Scientist: The target is an SRPBCC domain-containing protein from Alphaproteobacteria, and the site is a helical patch with its adjoining loops. The binder is a nanobody, numbered sequentially rather than by an antibody scheme.

The target sequence is: MADGFQATASRTIAADEALLRAAVTEPSVFAGWAPPGGMEITTANPGKPVNARWLGPEGGRVVFYFTAAGEKTKLAINHERLPDADTCSRMKTAWRAAIDDLRTRLES

The starting nanobody is: QLQLVESGGGLVQAGGSMRLSCAASGTIYIYRMGWHRQAPGKQRELVAKILSTSTTYDDSVKGRFTISRDNTKNTVYLQMNSLKVEDTAVYYCAADALTWGEPTYWGQGTQVTVSS

A model of the two together, with the target as the first chain:
């Protein structure tokens, strides 16, 4: 991998982009569904991916993509620049579980 | 802490229409917004709720009531048509947070009285 390991996760969720973007950018909401560690958003321009520096011990950069899927929206998460394969595997599992939890909350 | 203030209630004849408004002190599109009502001697009951693209209505109001929101004004509406005497109640605006452990926020309520 160029410049480290990448952990990816995605789900199509019955919510519009504005709601999903807020779930990423509102700190109290993000903390409620995301893996522990926190992040510092570096860019969040409307209509563009949200980029953040990961503050957890894993390090790296997290990018959140939003793609329209009819009445639903696909949220895709790419956690880049992870230091090793074991960390990448753990974060992949963590992000997948987090997105599933978020989907359950929003679709209930 | 989100604050909610209802308006638009009052007296209306059966068969008439009325629109309730709920002004919020902050961004509402991250909350599940709803209207509840409490008739004299009864428990508070859900009337309608809205989250993202999804709406849900109590069976007693389907086809007559419409919940909507204007995210730019942080306002939720309840359009009530074909009103019945049985719709007489105090109507409350509610906001359920997406975060675990955060309480439901409630407005103070607005009286709707439907006369025959």
């Amino acid at each position: 991998m160029a410049d480290g390991f990448q952990a990816t996760a995605s789900r199509t969720i019955a919510a519009d982009e504005a709601l999903l973007r807020a779930a990423v950018t509102e700190p109290s909401v993000f903390a409620g569904w995301a893996p522990p560690g926190g992040m510092e958003i570096t860019t969040a321009n409307p209509g563009k991916p949200v980029n953040a520096r990961w503050l957890g011990p894993e390090g790296g950069r997290v990018v959140f993509y939003f793609t329209a899927a009819g009445e639903k929206t696909k949220l895709a998460i790419n956690h880049e620049r992870l230091p090793d394969a074991d960390t990448c595997s753990r974060m992949k599992t963590a992000w997948r579980a987090a997105i599933d939890d978020l989907r359950t909350r929003l679709e209930s | 802490q989100l604050q909610l203030v209802e308006s638009g209630g009052g007296l209306v004849q059966a068969g008439g229409s009325m629109r309730l408004s709920c002004a919020a002190s902050g961004t509402i599109y991250i909350y599940r917004m709803g209207w509840h009502r409490q008739a004299p001697g009864k428990q508070r009951e859900l009337v309608a709720k809205i989250l993202s693209t999804s709406t849900t209505y109590d069976d007693s109001v389907k086809g007559r009531f419409t919940i909507s929101r204007d995210n730019t004004k942080n306002t939720v509406y309840l359009q009530m048509n074909s009103l019945k005497v049985e719709d007489t109640a105090v109507y409350y605006c509610a906001a359920d947070a997406l975060t675990w452990g955060e309480p439901t926020y409630w407005g103070q309520g607005t009286q709707v009285t439907v006369s025959s």

Colleague: Every structure and outcome here is a computational prediction, and none comes from a binding experiment. The starting nanobody, our first baseline, has no reliably predicted position on the target.

Scientist: What happens with Leu51 to Phe, in the nanobody's CDR2?

Colleague: It is predicted to be tolerated, with about the same affinity, so the baseline keeps Leu51. The mutation swaps a branched hydrophobic side chain for a larger aromatic one, but neither version is placed reliably enough to compare contacts.

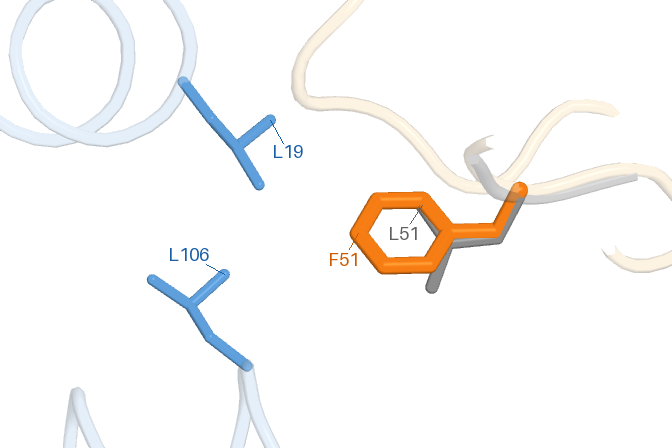
Leu51 to Phe, with the old binder laid onto the new pose, shows the old side chain in gray, the new in orange, and target Leu19 and Leu106 in blue. The close-ups each come from a single predicted structure, whose polar contacts are dashed; only those that persist from model to model count as bonds in the text.

Scientist: How about Arg32 to Ser in CDR1, with Thr99 to Gln in CDR3?

Colleague: That mutant is a poorer predicted binder. It loses a positive charge in one loop and gains a longer polar side chain in the other. The binding geometry is uncertain, and the two effects can't be separated.

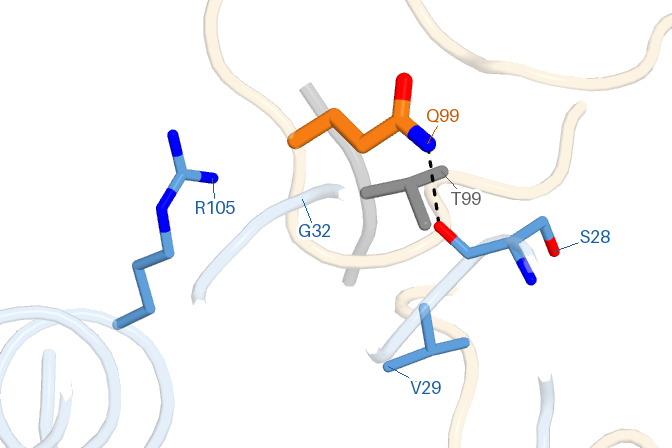
Thr99 to Gln is shown with target Ser28, Val29, Gly32 and Arg105.

Scientist: And Ser52 to Ile, in CDR2?

Colleague: Predicted affinity decreases. A small side chain that can hydrogen bond becomes bulkier and nonpolar, though there are no dependable contacts to explain the loss.

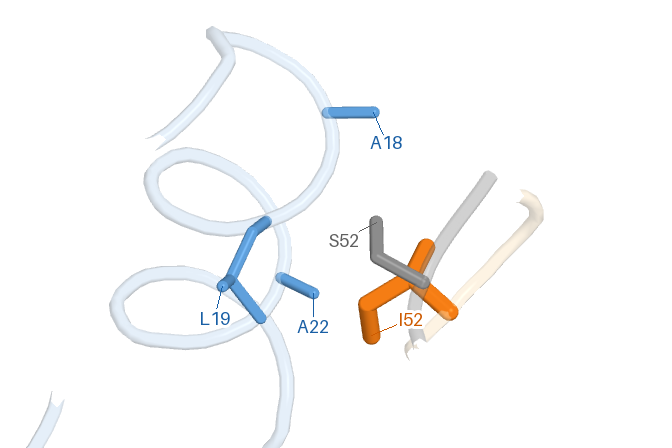
Ser52 to Ile is overlaid on the new pose, with target Ala18, Leu19 and Ala22.

Scientist: What about Arg32 to Gln together with Leu98 to Asp, in CDR3?

Colleague: The pair is predicted to be damaging. It makes the nanobody more negative and removes a hydrophobic side chain, but without a trustworthy pose I can't say which matters.

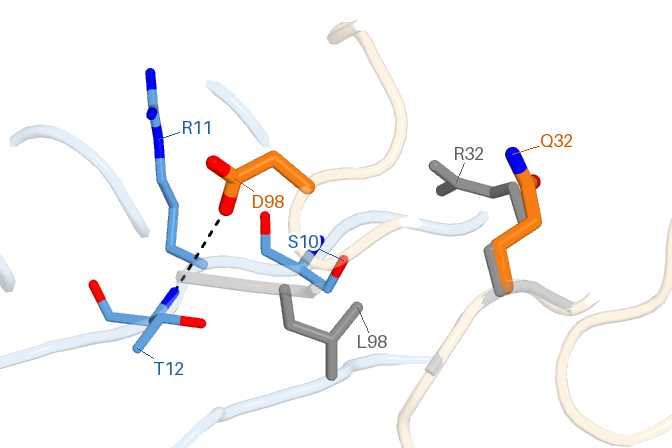
Leu98 to Asp and Arg32 to Gln are overlaid on the new pose, with target Ser10, Arg11 and Thr12.

Scientist: What does Leu51 to Val do?

Colleague: This mutant is expected to be a weaker binder. Its placement is uncertain too. Since Phe is tolerated here, one possibility is that the position needs more hydrophobic reach than Val offers.

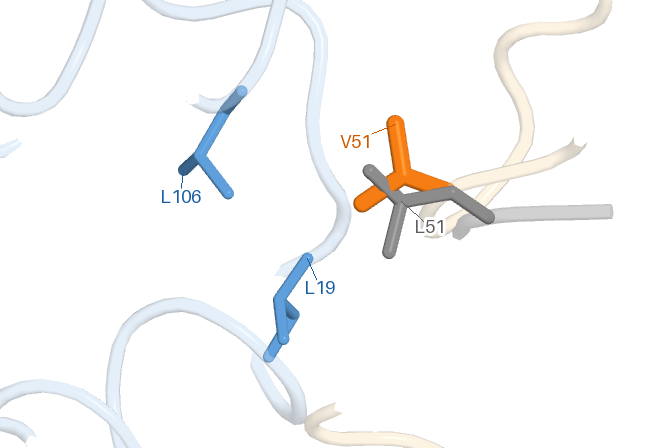
Leu51 to Val is shown with target Leu19 and Leu106.

Scientist: How does Tyr29 to Ile, in CDR1, fare?

Colleague: Predicted affinity increases, and this becomes the baseline. The nanobody now has a credible pose, with Ile29 resting against target Ala18 on a helix. A compact aliphatic side chain may fit beside that small methyl group better than a large ring with a hydroxyl, although Tyr29 has no reliable contacts to compare.

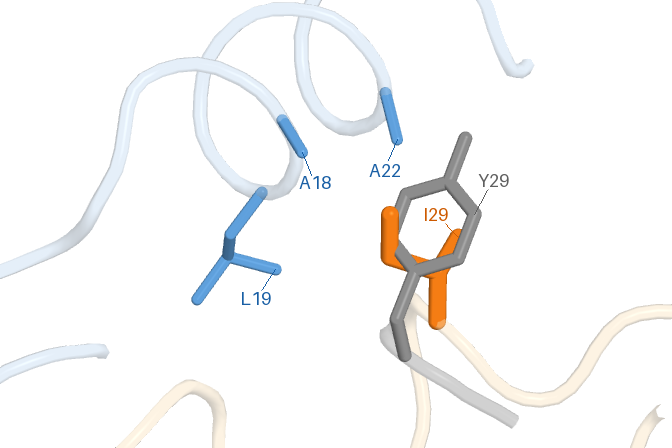
Tyr29 to Ile is shown with target Ala18, Leu19 and Ala22.

Scientist: From there, what about Ser52 to Asn with Leu98 to Ile?

Colleague: Together they give a poorer predicted binder. In the baseline, Ser52 hydrogen bonds to both the backbone and side chain of target Asp16 and touches target Leu19. Leu98 lies against target Leu106, while its backbone hydrogen bonds to target Arg105. The mutant has no clear pose. A longer polar group at 52 or different branching at 98 could each disturb the fit.

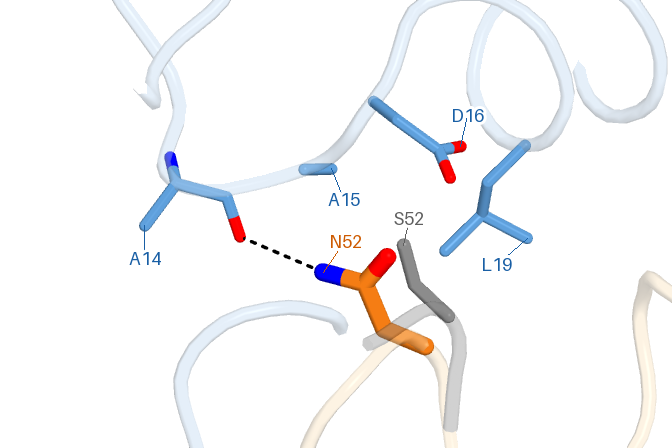
Ser52 to Asn is shown with target Ala14, Ala15, Asp16 and Leu19.

Scientist: And Ser52 to Arg alone?

Colleague: Predicted affinity decreases sharply. Arg might seem a natural partner for target Asp16, but the pose containing serine's hydrogen bonds is no longer supported. I infer that fitting closely against this loop matters more than carrying the opposite charge.

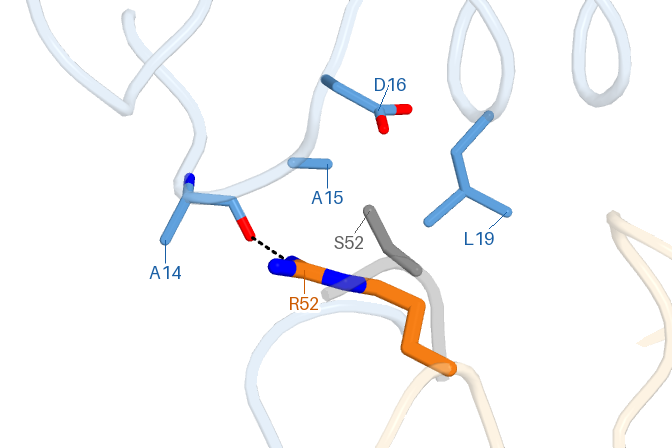
Ser52 to Arg is shown with target Ala14, Ala15, Asp16 and Leu19.

Scientist: What comes of Ile29 to Trp plus Thr99 to Tyr?

Colleague: That is predicted to be severely damaging. The baseline has Ile29 against target Ala18 and Thr99 against target Ser28 and Val29, whereas the mutant can't be placed with confidence. Either large ring may crowd the helical surface.

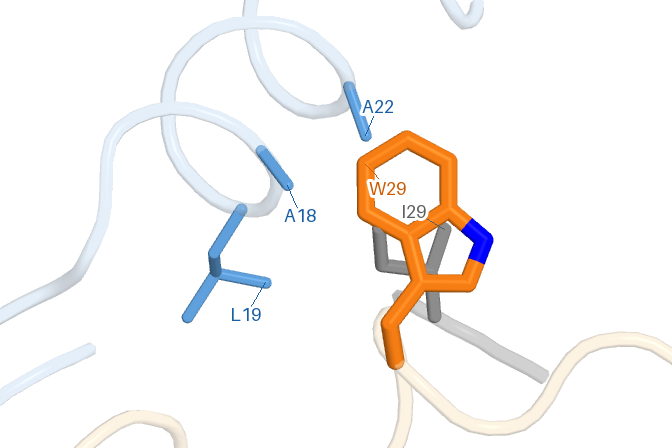
Ile29 to Trp is shown with target Ala18, Leu19 and Ala22.

Scientist: What about Leu98 to Trp plus Thr99 to Gly?

Colleague: This is a better predicted binder, and both mutations join the baseline. Where the Leu98 side chain meets target Leu106, Trp98 spreads across target Val29, Leu102, Arg105 and Leu106. Gly99 gives up threonine's packing, but the backbone hydrogen bond to target Arg105 now comes from position 99 instead of 98. The broad indole plausibly suits this largely nonpolar patch, with glycine letting the loop adjust, though this mutant alone can't divide the credit.

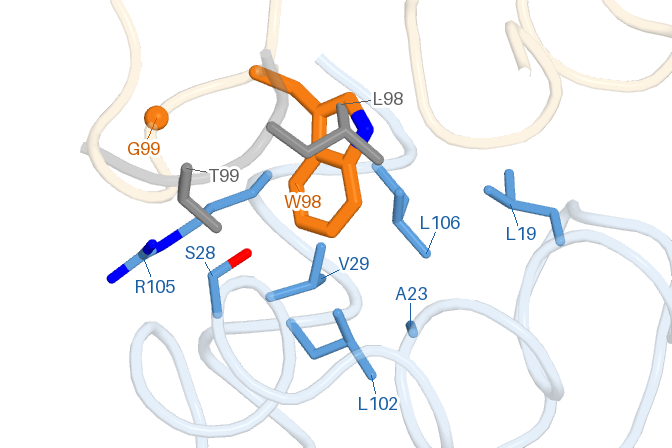
Leu98 to Trp and Thr99 to Gly are shown with target residues including Val29, Leu102, Arg105 and Leu106.

Scientist: How does Ser52 to Asp with Gly99 to Ala compare?

Colleague: It is expected to be a much weaker binder. In the baseline, Ser52 touches target Ala15 and hydrogen bonds to Asp16, and Gly99 bonds to target Arg105. The mutant's pose is unresolved. Asp52 could repel target Asp16, or the added methyl at 99 could hinder the loop.

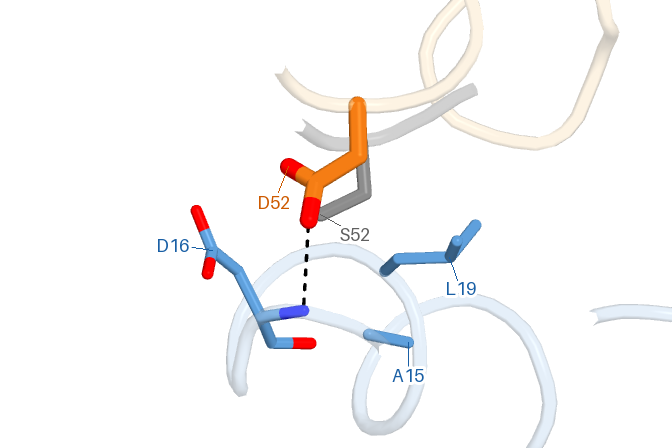
Ser52 to Asp is shown with target Ala15, Asp16 and Leu19.

Scientist: What does Ser52 to Ile do on this baseline?

Colleague: Predicted affinity decreases steeply, and no dependable pose remains. This time the baseline suggests a reason: Ile has no hydroxyl to offer target Asp16, and it adds bulk where serine sits close to the loop.

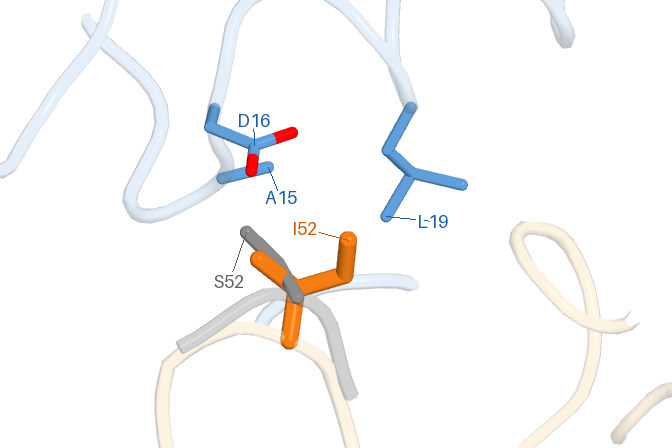
Ser52 to Ile is shown with target Ala15, Asp16 and Leu19.

Scientist: And the nanobody's Glu102 to Asp, in CDR3?

Colleague: That mutant is a far poorer predicted binder. The side chain keeps its charge and shortens by one methylene. Neither version makes a consistent contact with the target, so the contacts don't explain this result.

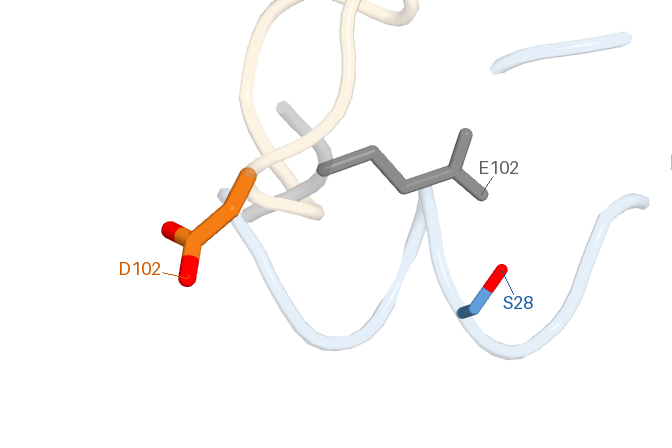
The nanobody's Glu102 to Asp is shown with target Ser28.

Scientist: What about combining Arg32 to Ser with Ser52 to Arg?

Colleague: The combination is predicted to be highly damaging. In the baseline, Arg32 hydrogen bonds to the backbone of target Arg105, and Ser52 to target Asp16. The mutant lacks a convincing placement. Ser52 to Arg is very costly alone on an earlier baseline, so this says little about Arg32 itself.

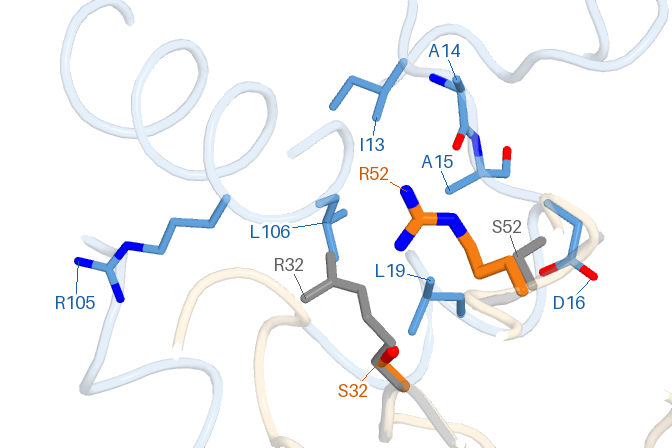
Ser52 to Arg and Arg32 to Ser are overlaid on the earlier pose, with target residues including Ala15, Asp16, Leu19 and Arg105.

Scientist: How does Thr53 to Ile, in CDR2, fare?

Colleague: It is predicted to be advantageous and is carried into the baseline. Thr53 only grazes target Asp16, whereas Ile53 settles against target Ala14, Ala15 and Glu71, all in loops. The larger nonpolar side chain probably suits the alanine methyls and perhaps the carbon stretch of the glutamate.

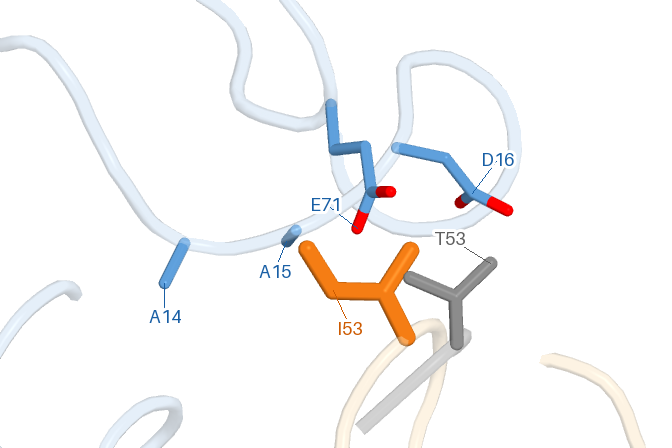
Thr53 to Ile is shown with target Ala14, Ala15, Asp16 and Glu71.

Scientist: What about Gly99 to Thr, restoring the starting residue?

Colleague: The mutant is expected to be a weaker binder. Glycine's backbone hydrogen bond to target Arg105 gives way to a glancing contact. This isolates position 99 and suggests that, next to Trp98, glycine contributes by allowing a backbone shape less accessible to branched threonine.

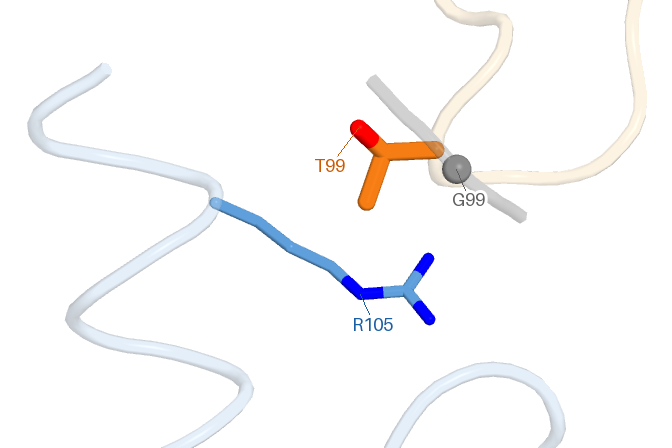
Gly99 to Thr is shown with target Arg105.

Scientist: And Ser52 to Lys?

Colleague: Predicted affinity decreases greatly. Ser52 nestles against target Ala15 and Leu19 while hydrogen bonding to Asp16, and with Lys the pose becomes uncertain. As with Arg, a long positive side chain seems not to fit there.

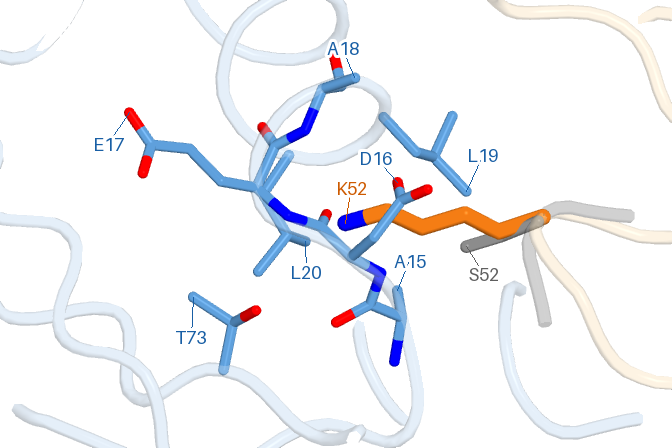
Ser52 to Lys is overlaid on the earlier pose, with target residues including Ala15, Asp16, Glu17 and Leu19.

Scientist: Which design comes out best overall?

Colleague: The one carrying Tyr29 to Ile, Thr53 to Ile, Leu98 to Trp and Thr99 to Gly. It is a far better predicted binder than the start, and its interface is modelled with moderate confidence.

Its sequence is: QLQLVESGGGLVQAGGSMRLSCAASGTIIIYRMGWHRQAPGKQRELVAKILSISTTYDDSVKGRFTISRDNTKNTVYLQMNSLKVEDTAVYYCAADAWGWGEPTYWGQGTQVTVSS

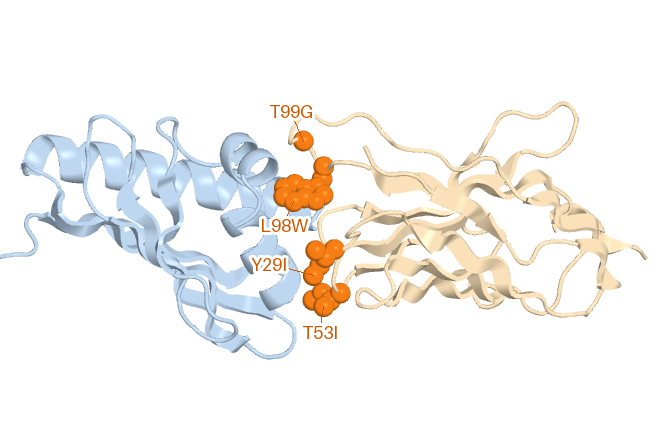
The whole final complex has the target in pale blue and the nanobody in pale orange, with side chains that differ from the start as orange spheres.

Scientist: So what does this target want from a binder?

Colleague: The predictions favor nonpolar cover for its helices. In CDR1, that means compact Ile29 on target Ala18, with Ile30 on target Ala22 and Val29. In CDR2, Leu51 meets target Leu19 and Leu106, and on the starting design Phe is tolerated there while Val is unfavorable. In CDR3, a broad aromatic at 98 spans target Val29, Leu102, Arg105 and Leu106, and Trp100 also meets Val29. Ile30 and Trp100 are never varied, and Trp98 is introduced only with Gly99, so their individual worth is less certain.

Around that patch, the predictions favor a small hydroxyl side chain at 52 to hydrogen bond with target Asp16, a hydrophobic one at 53 for the loop alanines, and glycine at 99 for the backbone bond to target Arg105. The nanobody's Arg32 also bonds to that arginine's backbone.

They argue most consistently against replacing Ser52, especially with bulky or long, charged residues. They also disfavor Thr99 beside Trp98, large aromatics at 29 and 99 together, and shortening the nanobody's Glu102, even though it has no steady contact with the target.